The target was cyclic pyranopterin monophosphate synthase from Bordetella pertussis.

Target sequence: MSTTPTLSHLDESGQIRMVDVGHKTDTDRVAIARGSVRMNATAYGLLTQPGQGKGEVLNTARVAAVLAAKRCAELIPLCHSLPLAFVGIDFELDEAAHSVHIRATCRTQYKTGVEMEAMTACSVAALTIYDMCKAADKGIVIEQIRLQYKAGGKSGEWRND

Starting minibinder: GYDPEKVAAFLVELSENDYLVLIVDKETGEILEVFPNPEEAEDLGAELYNVEEIKSENAELIKRLIEKLR

This is the structural model for those sequences.
Amino acid sequence: MSTTPTLSHLDESGQIRMVDVGHKTDTDRVAIARGSVRMNATAYGLLTQPGQGKGEVLNTARVAAVLAAKRCAELIPLCHSLPLAFVGIDFELDEAAHSVHIRATCRTQYKTGVEMEAMTACSVAALTIYDMCKAADKGIVIEQIRLQYKAGGKSGEWRND
Amino acid sequence: GYDPEKVAAFLVELSENDYLVLIVDKETGEILEVFPNPEEAEDLGAELYNVEEIKSENAELIKRLIEKLR
Repeated sequence: MSTTPTLSHLDESGQIRMVDVGHKTDTDRVAIARGSVRMNATAYGLLTQPGQGKGEVLNTARVAAVLAAKRCAELIPLCHSLPLAFVGIDFELDEAAHSVHIRATCRTQYKTGVEMEAMTACSVAALTIYDMCKAADKGIVIEQIRLQYKAGGKSGEWRND
Repeated sequence: GYDPEKVAAFLVELSENDYLVLIVDKETGEILEVFPNPEEAEDLGAELYNVEEIKSENAELIKRLIEKLR
């Protein structure tokens, strides 16, 4: 006798459905996603150049990430639209790896979590960095986009160590 | 909270009834925070500021971003 996990958004007959949340109460929800953008030394040098380069790329990526979080239900068809209380994007510049590490944090008070909003924000921040650096490196790799942390709701806290 | 002498807040209309608020460092032109709607920025007295208050050469970048988001 075993409990078998099923795919999200499918009923027992395998047909697509959104999760019914109408009976749930609003709770505080947080999620953190991470990812990385790895590039060659030339692109990394241009990205980190004092003045226009660093500010231009990271400012644009931060705005793009917040827009993506707001639009998540438009991009991921079975996600609920939800109110975002907070979207924060943090960048870490890693010279040894020629990488930008991204952390996207989303918070809401709502009936479902914000994992997809955080994952989408992180992904689009990474795509924006790719787009703005690609003239110097077509081989930029976006890697390891994953959920790092979530809390809130009845399932409680989860952490990816 | 932000020091209103050091930051500027911009209310950016994306479409009818859909907004962002950008918090920008006046000296550097760095975007410090982006609020996904104006209600979350009410503590800052979300007022439009003139982009010319940005002292950095990044003022033109901020102007272009705001125009593109509209």

All structures and binding outcomes described here were predicted by computation, and none was measured in an experiment.

## Trial 1: E40D, E47D, K55S

Three binder loop residues were swapped. E40 had rested against target A85, while E47 and K55 had no lasting contact with the target. Computed binding was about the same, so the starting sequence remained the working design. D40 still reached A85, and D47 and S55 stayed out of the interface, which probably explains the lack of effect.

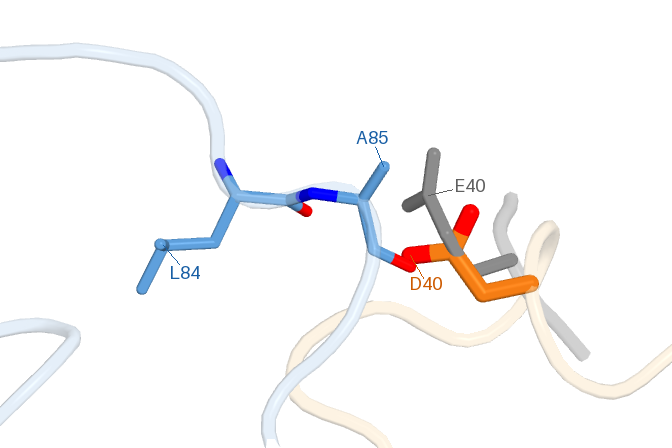
E40D beside target L84 and A85, with the old side chain in gray, the new one in orange and the target's residues in blue. In every panel, a dashed line is a polar contact in that particular model; the text goes by what most predictions agree on, which may be fewer bonds.

## Trial 2: E40I

The binder glutamate lying against target A85 became a branched, nonpolar isoleucine. The model found binding about equally likely, and the swap was dropped. I40 kept the A85 contact, but binder G29 and I31 lost their respective backbone hydrogen bonds to target N59 and R62, and binder P36 left target L84. Position 40 did not appear to need its charge.

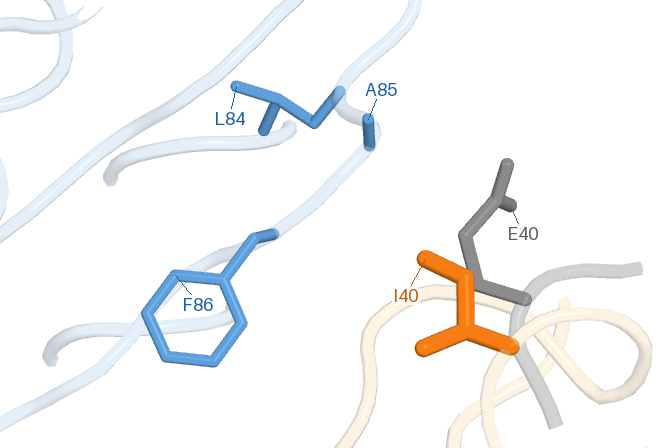
E40I with target L84, A85 and F86.

## Trial 3: L20W, E57N, L61H

L20, on the binder's second strand, had packed against target L67 and K70. In the binder's helix, L61 had touched target E56, and E57 had no regular partner. Computed binding fell sharply, and the working design stood. The model found no reliable bound arrangement, so there were no new contacts to interpret. Tryptophan may have been too bulky at position 20, but any of the three swaps could have contributed.

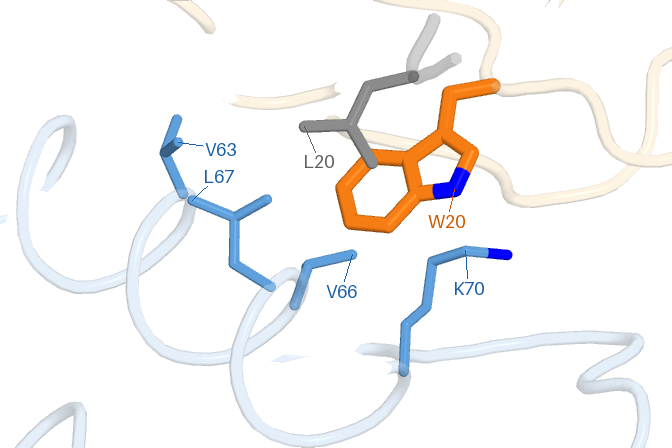
L20W with target V63, V66, L67 and K70.

## Trial 4: L61A

Binder L61, the helix residue against target E56, was cut back to alanine. This variant was more likely to bind, by the model, and became the working design. A61 made no persistent target contact, so no new interaction of its own explained the gain. A large nonpolar side chain may have been a poor neighbor for the charged E56, and alanine would remove that bulk while still favoring a helix.

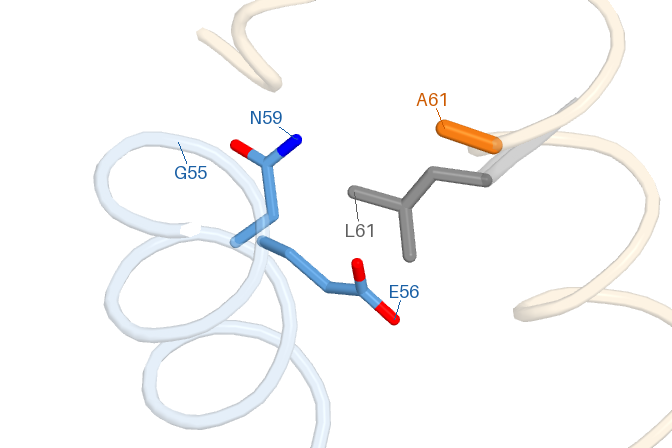
L61A with target G55, E56 and N59.

## Trial 5: D43E

Binder D43, a loop residue without a steady target partner, was lengthened to glutamate. Computed binding held level, and D43 was retained. E43 also stayed clear of the target. Elsewhere, binder P36 picked up target F86 and binder L65 lost target T60. Keeping the same charge outside the interface probably changed little that mattered.

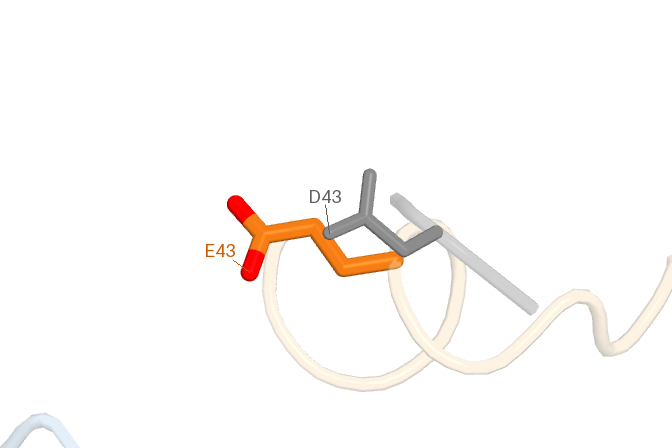
D43E, with no target residue near enough to draw.

## Trial 6: V34Q

V34, on the binder's third strand, had nestled against target R62, V63 and V66, and was swapped for glutamine. Computed binding went down, so valine stayed. Of those partners Q34 kept only V66, though it added a hydrogen bond to the backbone of target V87. Binder L20 shifted from target L67 and K70 to V66, binder L22 met target V63, and binder E30 formed a salt bridge with target R62. These gains apparently could not replace the fit of a compact nonpolar side chain against the target helix.

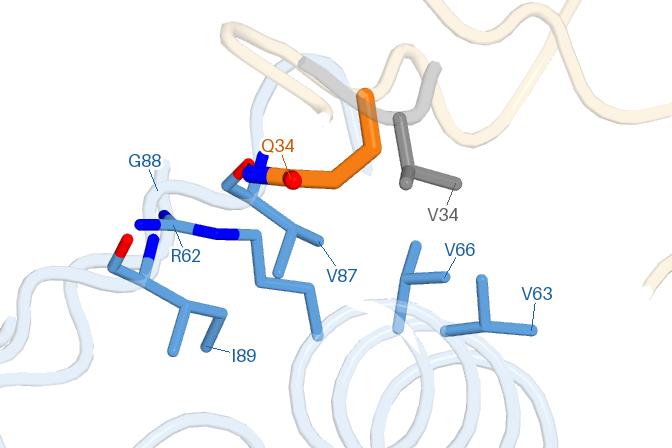
V34Q among target R62, V63, V66 and V87.

## Trial 7: E30L

Binder E30, a loop residue that only grazed target N59, became leucine. By the model, binding was neither more nor less likely, and the swap was not kept. L30 lay against target G55 and binder D18 gained a salt bridge to target R71, while binder V34 lost target V63. The gains and the loss may have offset each other.

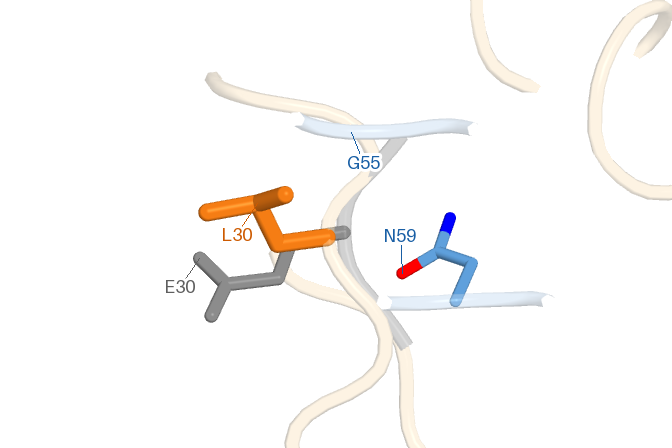
E30L with target G55 and N59.

## Trial 8: L22F

L22, on the binder's second strand, had only brushed target V63 and was enlarged to phenylalanine. The model rated this variant less likely to bind, and it was set aside.

F22 did pack against V63, and binder D18, F35 and E39 gained contacts with target R71, L7 and H9, respectively. However, binder L20 lost target K70, and the backbone hydrogen bonds from binder G29 to target N59 and from binder I31 to target R62 disappeared. The ring seemed to reach V63 at the cost of shifting the binder off other supports.

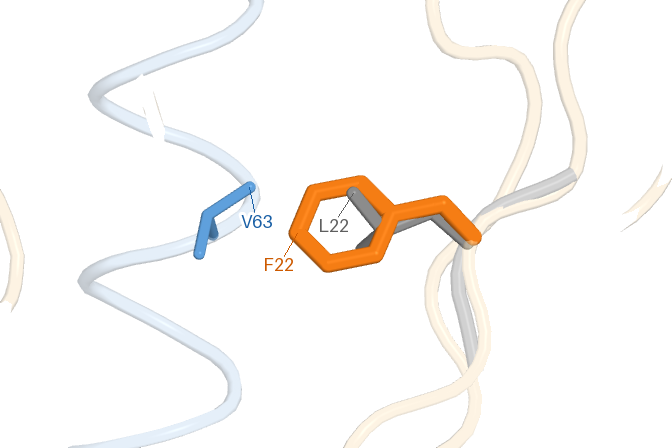
L22F near target V63, with the old binder superimposed on the new pose.

## Trial 9: E33Q

Binder E33, on the third strand, had made only glancing contact with target R62 and F86. It was replaced by its neutral amide counterpart, glutamine. Computed binding went up slightly, and E33Q joined L61A in the working design. Q33 formed a hydrogen bond to the backbone of target V87. An amide can donate a hydrogen bond to a backbone carbonyl, which a charged carboxylate cannot, and this was the likely source of the small gain.

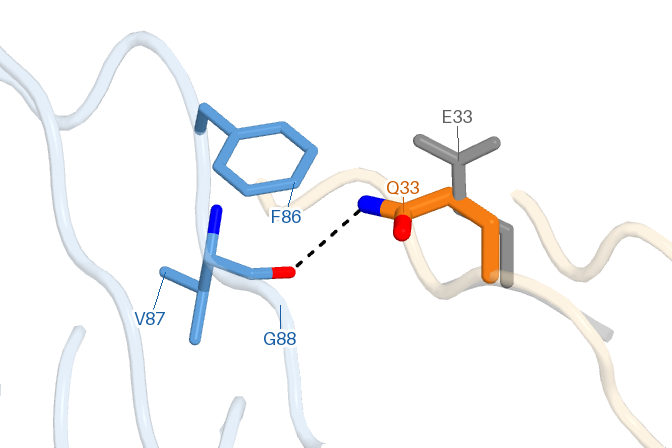
E33Q with target F86, V87 and G88.

## Trial 10: Y19S, L22W, V51P

Binder Y19 had held target K70 through a backbone hydrogen bond, binder L22 had scarcely reached target V63, and binder V51 sat in a loop with no steady target contact. With the three swaps, computed binding rose, and all were carried into the working design.

S19 preserved the bond to K70, which did not require the tyrosine ring. W22 packed against V63, and P51 remained off the interface. The broad indole surface was a plausible contributor, although phenylalanine had shown that touching V63 was not sufficient. Proline might also have stiffened its loop, and the gain could not be assigned to one swap.

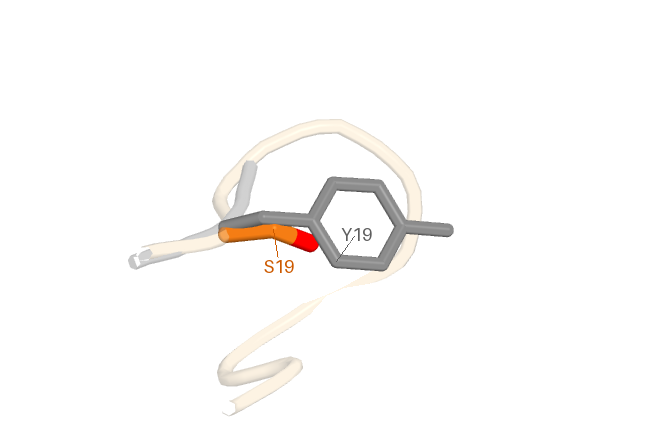
Y19S, with no target residue close enough to be shown.

## Trial 11: E30D

Binder E30, in light contact with target N59 and R62, was shortened to aspartate. Computed binding was essentially unchanged, and the working design kept E30. D30 skimmed target G55 and N59. Binder P36 gained target F86, while binder R64 lost its salt bridge to target E56. Together with the leucine result, this suggested a tolerant position at the rim of the interface.

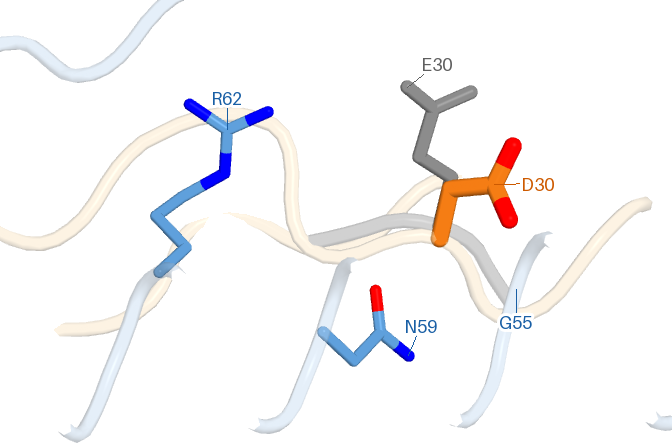
E30D with target G55, N59 and R62.

## Trial 12: W22Y

Binder W22, which lay against target V63, was swapped for tyrosine. The design became far less likely to bind, by the model, and tryptophan was retained. No dependable placement on the target emerged. Tyrosine has a smaller ring system and a hydroxyl that is costly to bury, either of which might have hurt. Given the phenylalanine result too, the preference seemed to be for tryptophan's particular size and shape.

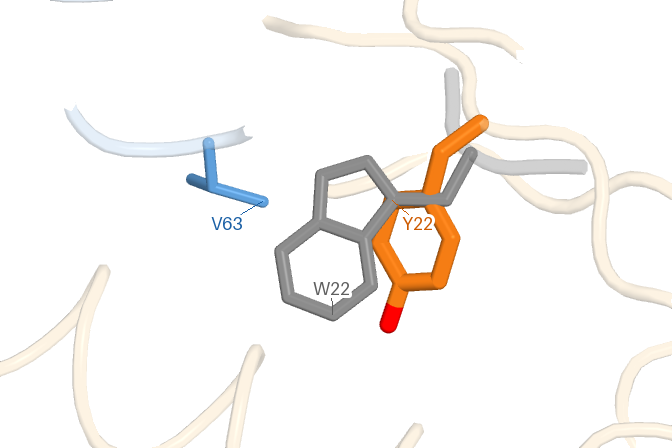
W22Y beside target V63.

## Trial 13: L32Q

L32, on the binder's third strand, had only a marginal contact with target R62 and was changed to glutamine. Computed binding dropped steeply, and the swap was discarded. The model could not place the binder with confidence. So faint a contact did not explain the loss, and the leucine may instead have supported the binder's own fold.

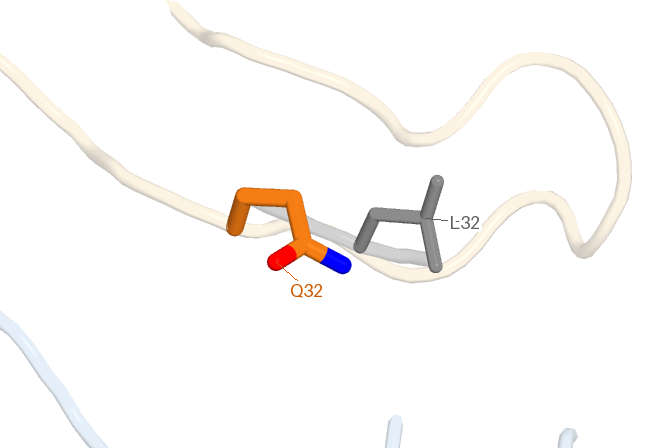
L32Q, with no target residue within drawing range.

## Trial 14: E30D, Y49R, A61F

Binder E30 had brushed target N59 and R62, while neither Y49 in a binder loop nor A61 in the helix had a lasting target contact. The model judged the triple swap much less likely to bind, leaving the working design as it was. It gave no trustworthy complex. E30D alone had been neutral, which pointed toward the other swaps. A bulky F61 would fit the earlier preference for alanine over leucine, but Y49R could also have done harm.

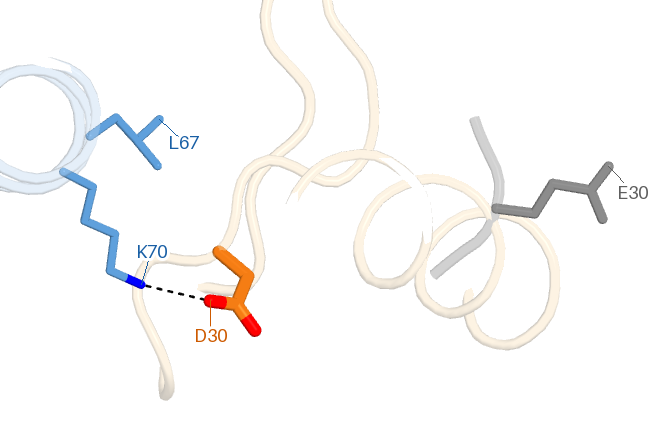
E30D with target L67 and K70, the old binder overlaid on the new pose.

## Trial 15: E13Q

Binder E13, on the first strand and without a regular target partner, became glutamine. Computed binding hardly moved, and E13 stayed. Q13 did not engage the target either, while binder P36 gained target F86 and binder V34 lost target V63. Unlike at position 33, the amide apparently had no target backbone within reach.

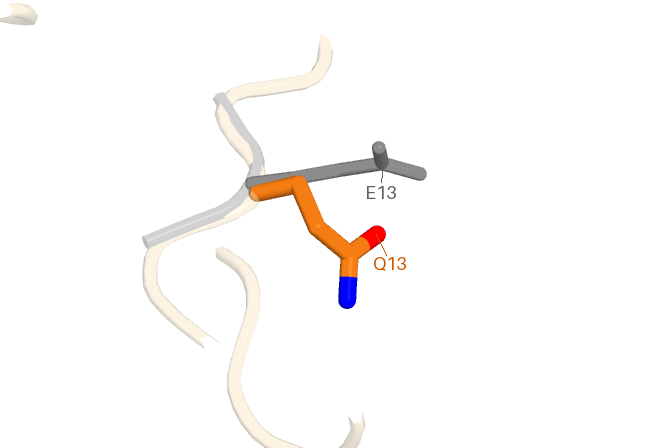
E13Q, with no target residue close enough to appear.

## Trial 16: F10Y, E30D, Y49R

Binder F10, on the first strand, and Y49 had made no steady contact with the target, and binder E30 had lightly touched target N59 and R62. Computed binding went down, and none of the swaps was kept.

Y10 and R49 stayed off the target, and D30 grazed target G55 and N59. Binder A61 met target E56, but binder L20 lost target K70, binder V34 lost target V63, and binder Q33 lost its bond to target V87. F10Y or Y49R may have acted indirectly by altering the binder's shape. The decline was milder than in trial 14, consistent with an added cost from A61F there, though not proof of it.

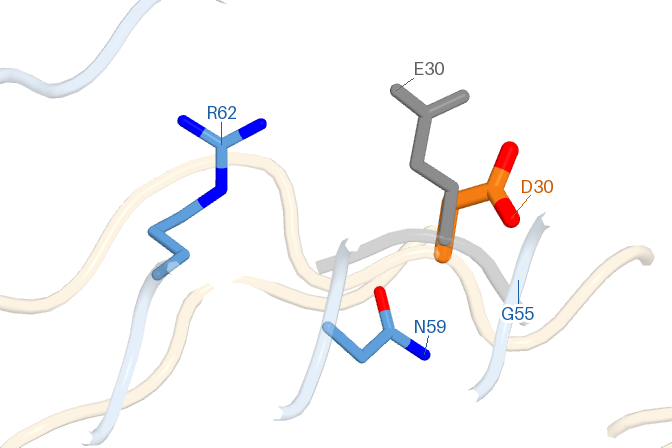
E30D near target G55, N59 and R62.

## Trial 17: Q33E

Binder Q33, hydrogen-bonded to the backbone of target V87, was returned to glutamate. The reversal made binding less likely, by the model, so Q33 remained. E33 lost that bond and only skimmed target F86. Binder I31, E57 and A61 gained contacts with target R62, Q52 and E56, respectively, while binder V34 lost target V63. This supported the inference that position 33 benefited from a hydrogen bond donor.

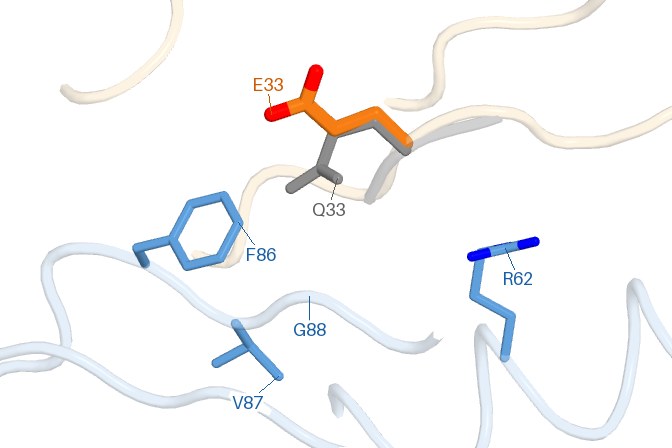
Q33E with target R62, F86, V87 and G88.

## Trial 18: L65H

L65, in the binder's helix, had rested on target N59 and T60 and was swapped for histidine. Computed binding fell a long way, and leucine was kept. The model settled on no convincing complex. A flat, polar imidazole probably could not reproduce leucine's packing, whether against the target or within the binder.

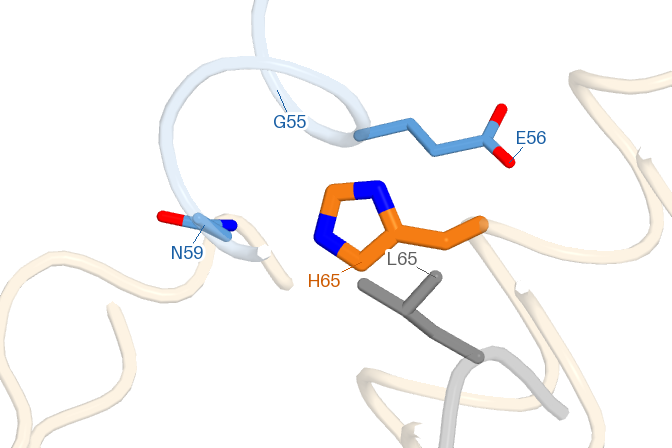
L65H with target G55, E56 and N59, the old binder aligned onto the new pose.

## The final design

The best design was the one from trial 10, carrying Y19S, L22W, E33Q, V51P and L61A. By the model, it was far more likely to bind than the starting design, although confidence in its predicted interface was only moderate.

Final sequence: GYDPEKVAAFLVELSENDSLVWIVDKETGEILQVFPNPEEAEDLGAELYNPEEIKSENAEAIKRLIEKLR

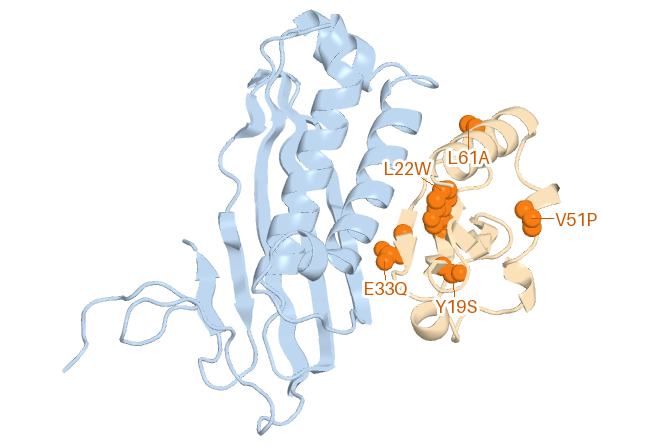
The final complex, with the target in pale blue, the binder in pale orange and the side chains that differ from the start as orange spheres.

## What the predictions favored

The predictions favored nonpolar side chains along the target helix bearing V63, V66 and L67. Binder L14 and L20 covered target L67, while binder W22, V34 and L69 gathered on target V63. Among the residues tried, tryptophan did best at position 22, compact valine at 34, and leucine at 65, against target N59 and T60.

Polar contacts surrounded this patch. Binder D18 paired with target K70 and R71, and binder R64 with target E56, though neither binder residue was varied. Backbone hydrogen bonds linked binder S19 and P36 to target K70, and binder G29 and I31 to the target's N59 and R62 region. Binder N37 and Q33 bonded to the target backbone at L84 and V87, with a neutral amide preferred over an acid at 33. Near target E56, the model favored a small alanine at binder position 61.

Binder positions 13, 30, 40, 43, 47 and 55 tolerated the swaps tried without a predicted gain. The predictions argued against polar replacements for binder L32, V34 or L65, against phenylalanine or tyrosine at 22, and against bulk at 61. New contacts were no guarantee of better computed binding when existing packing or backbone hydrogen bonds were lost along the way.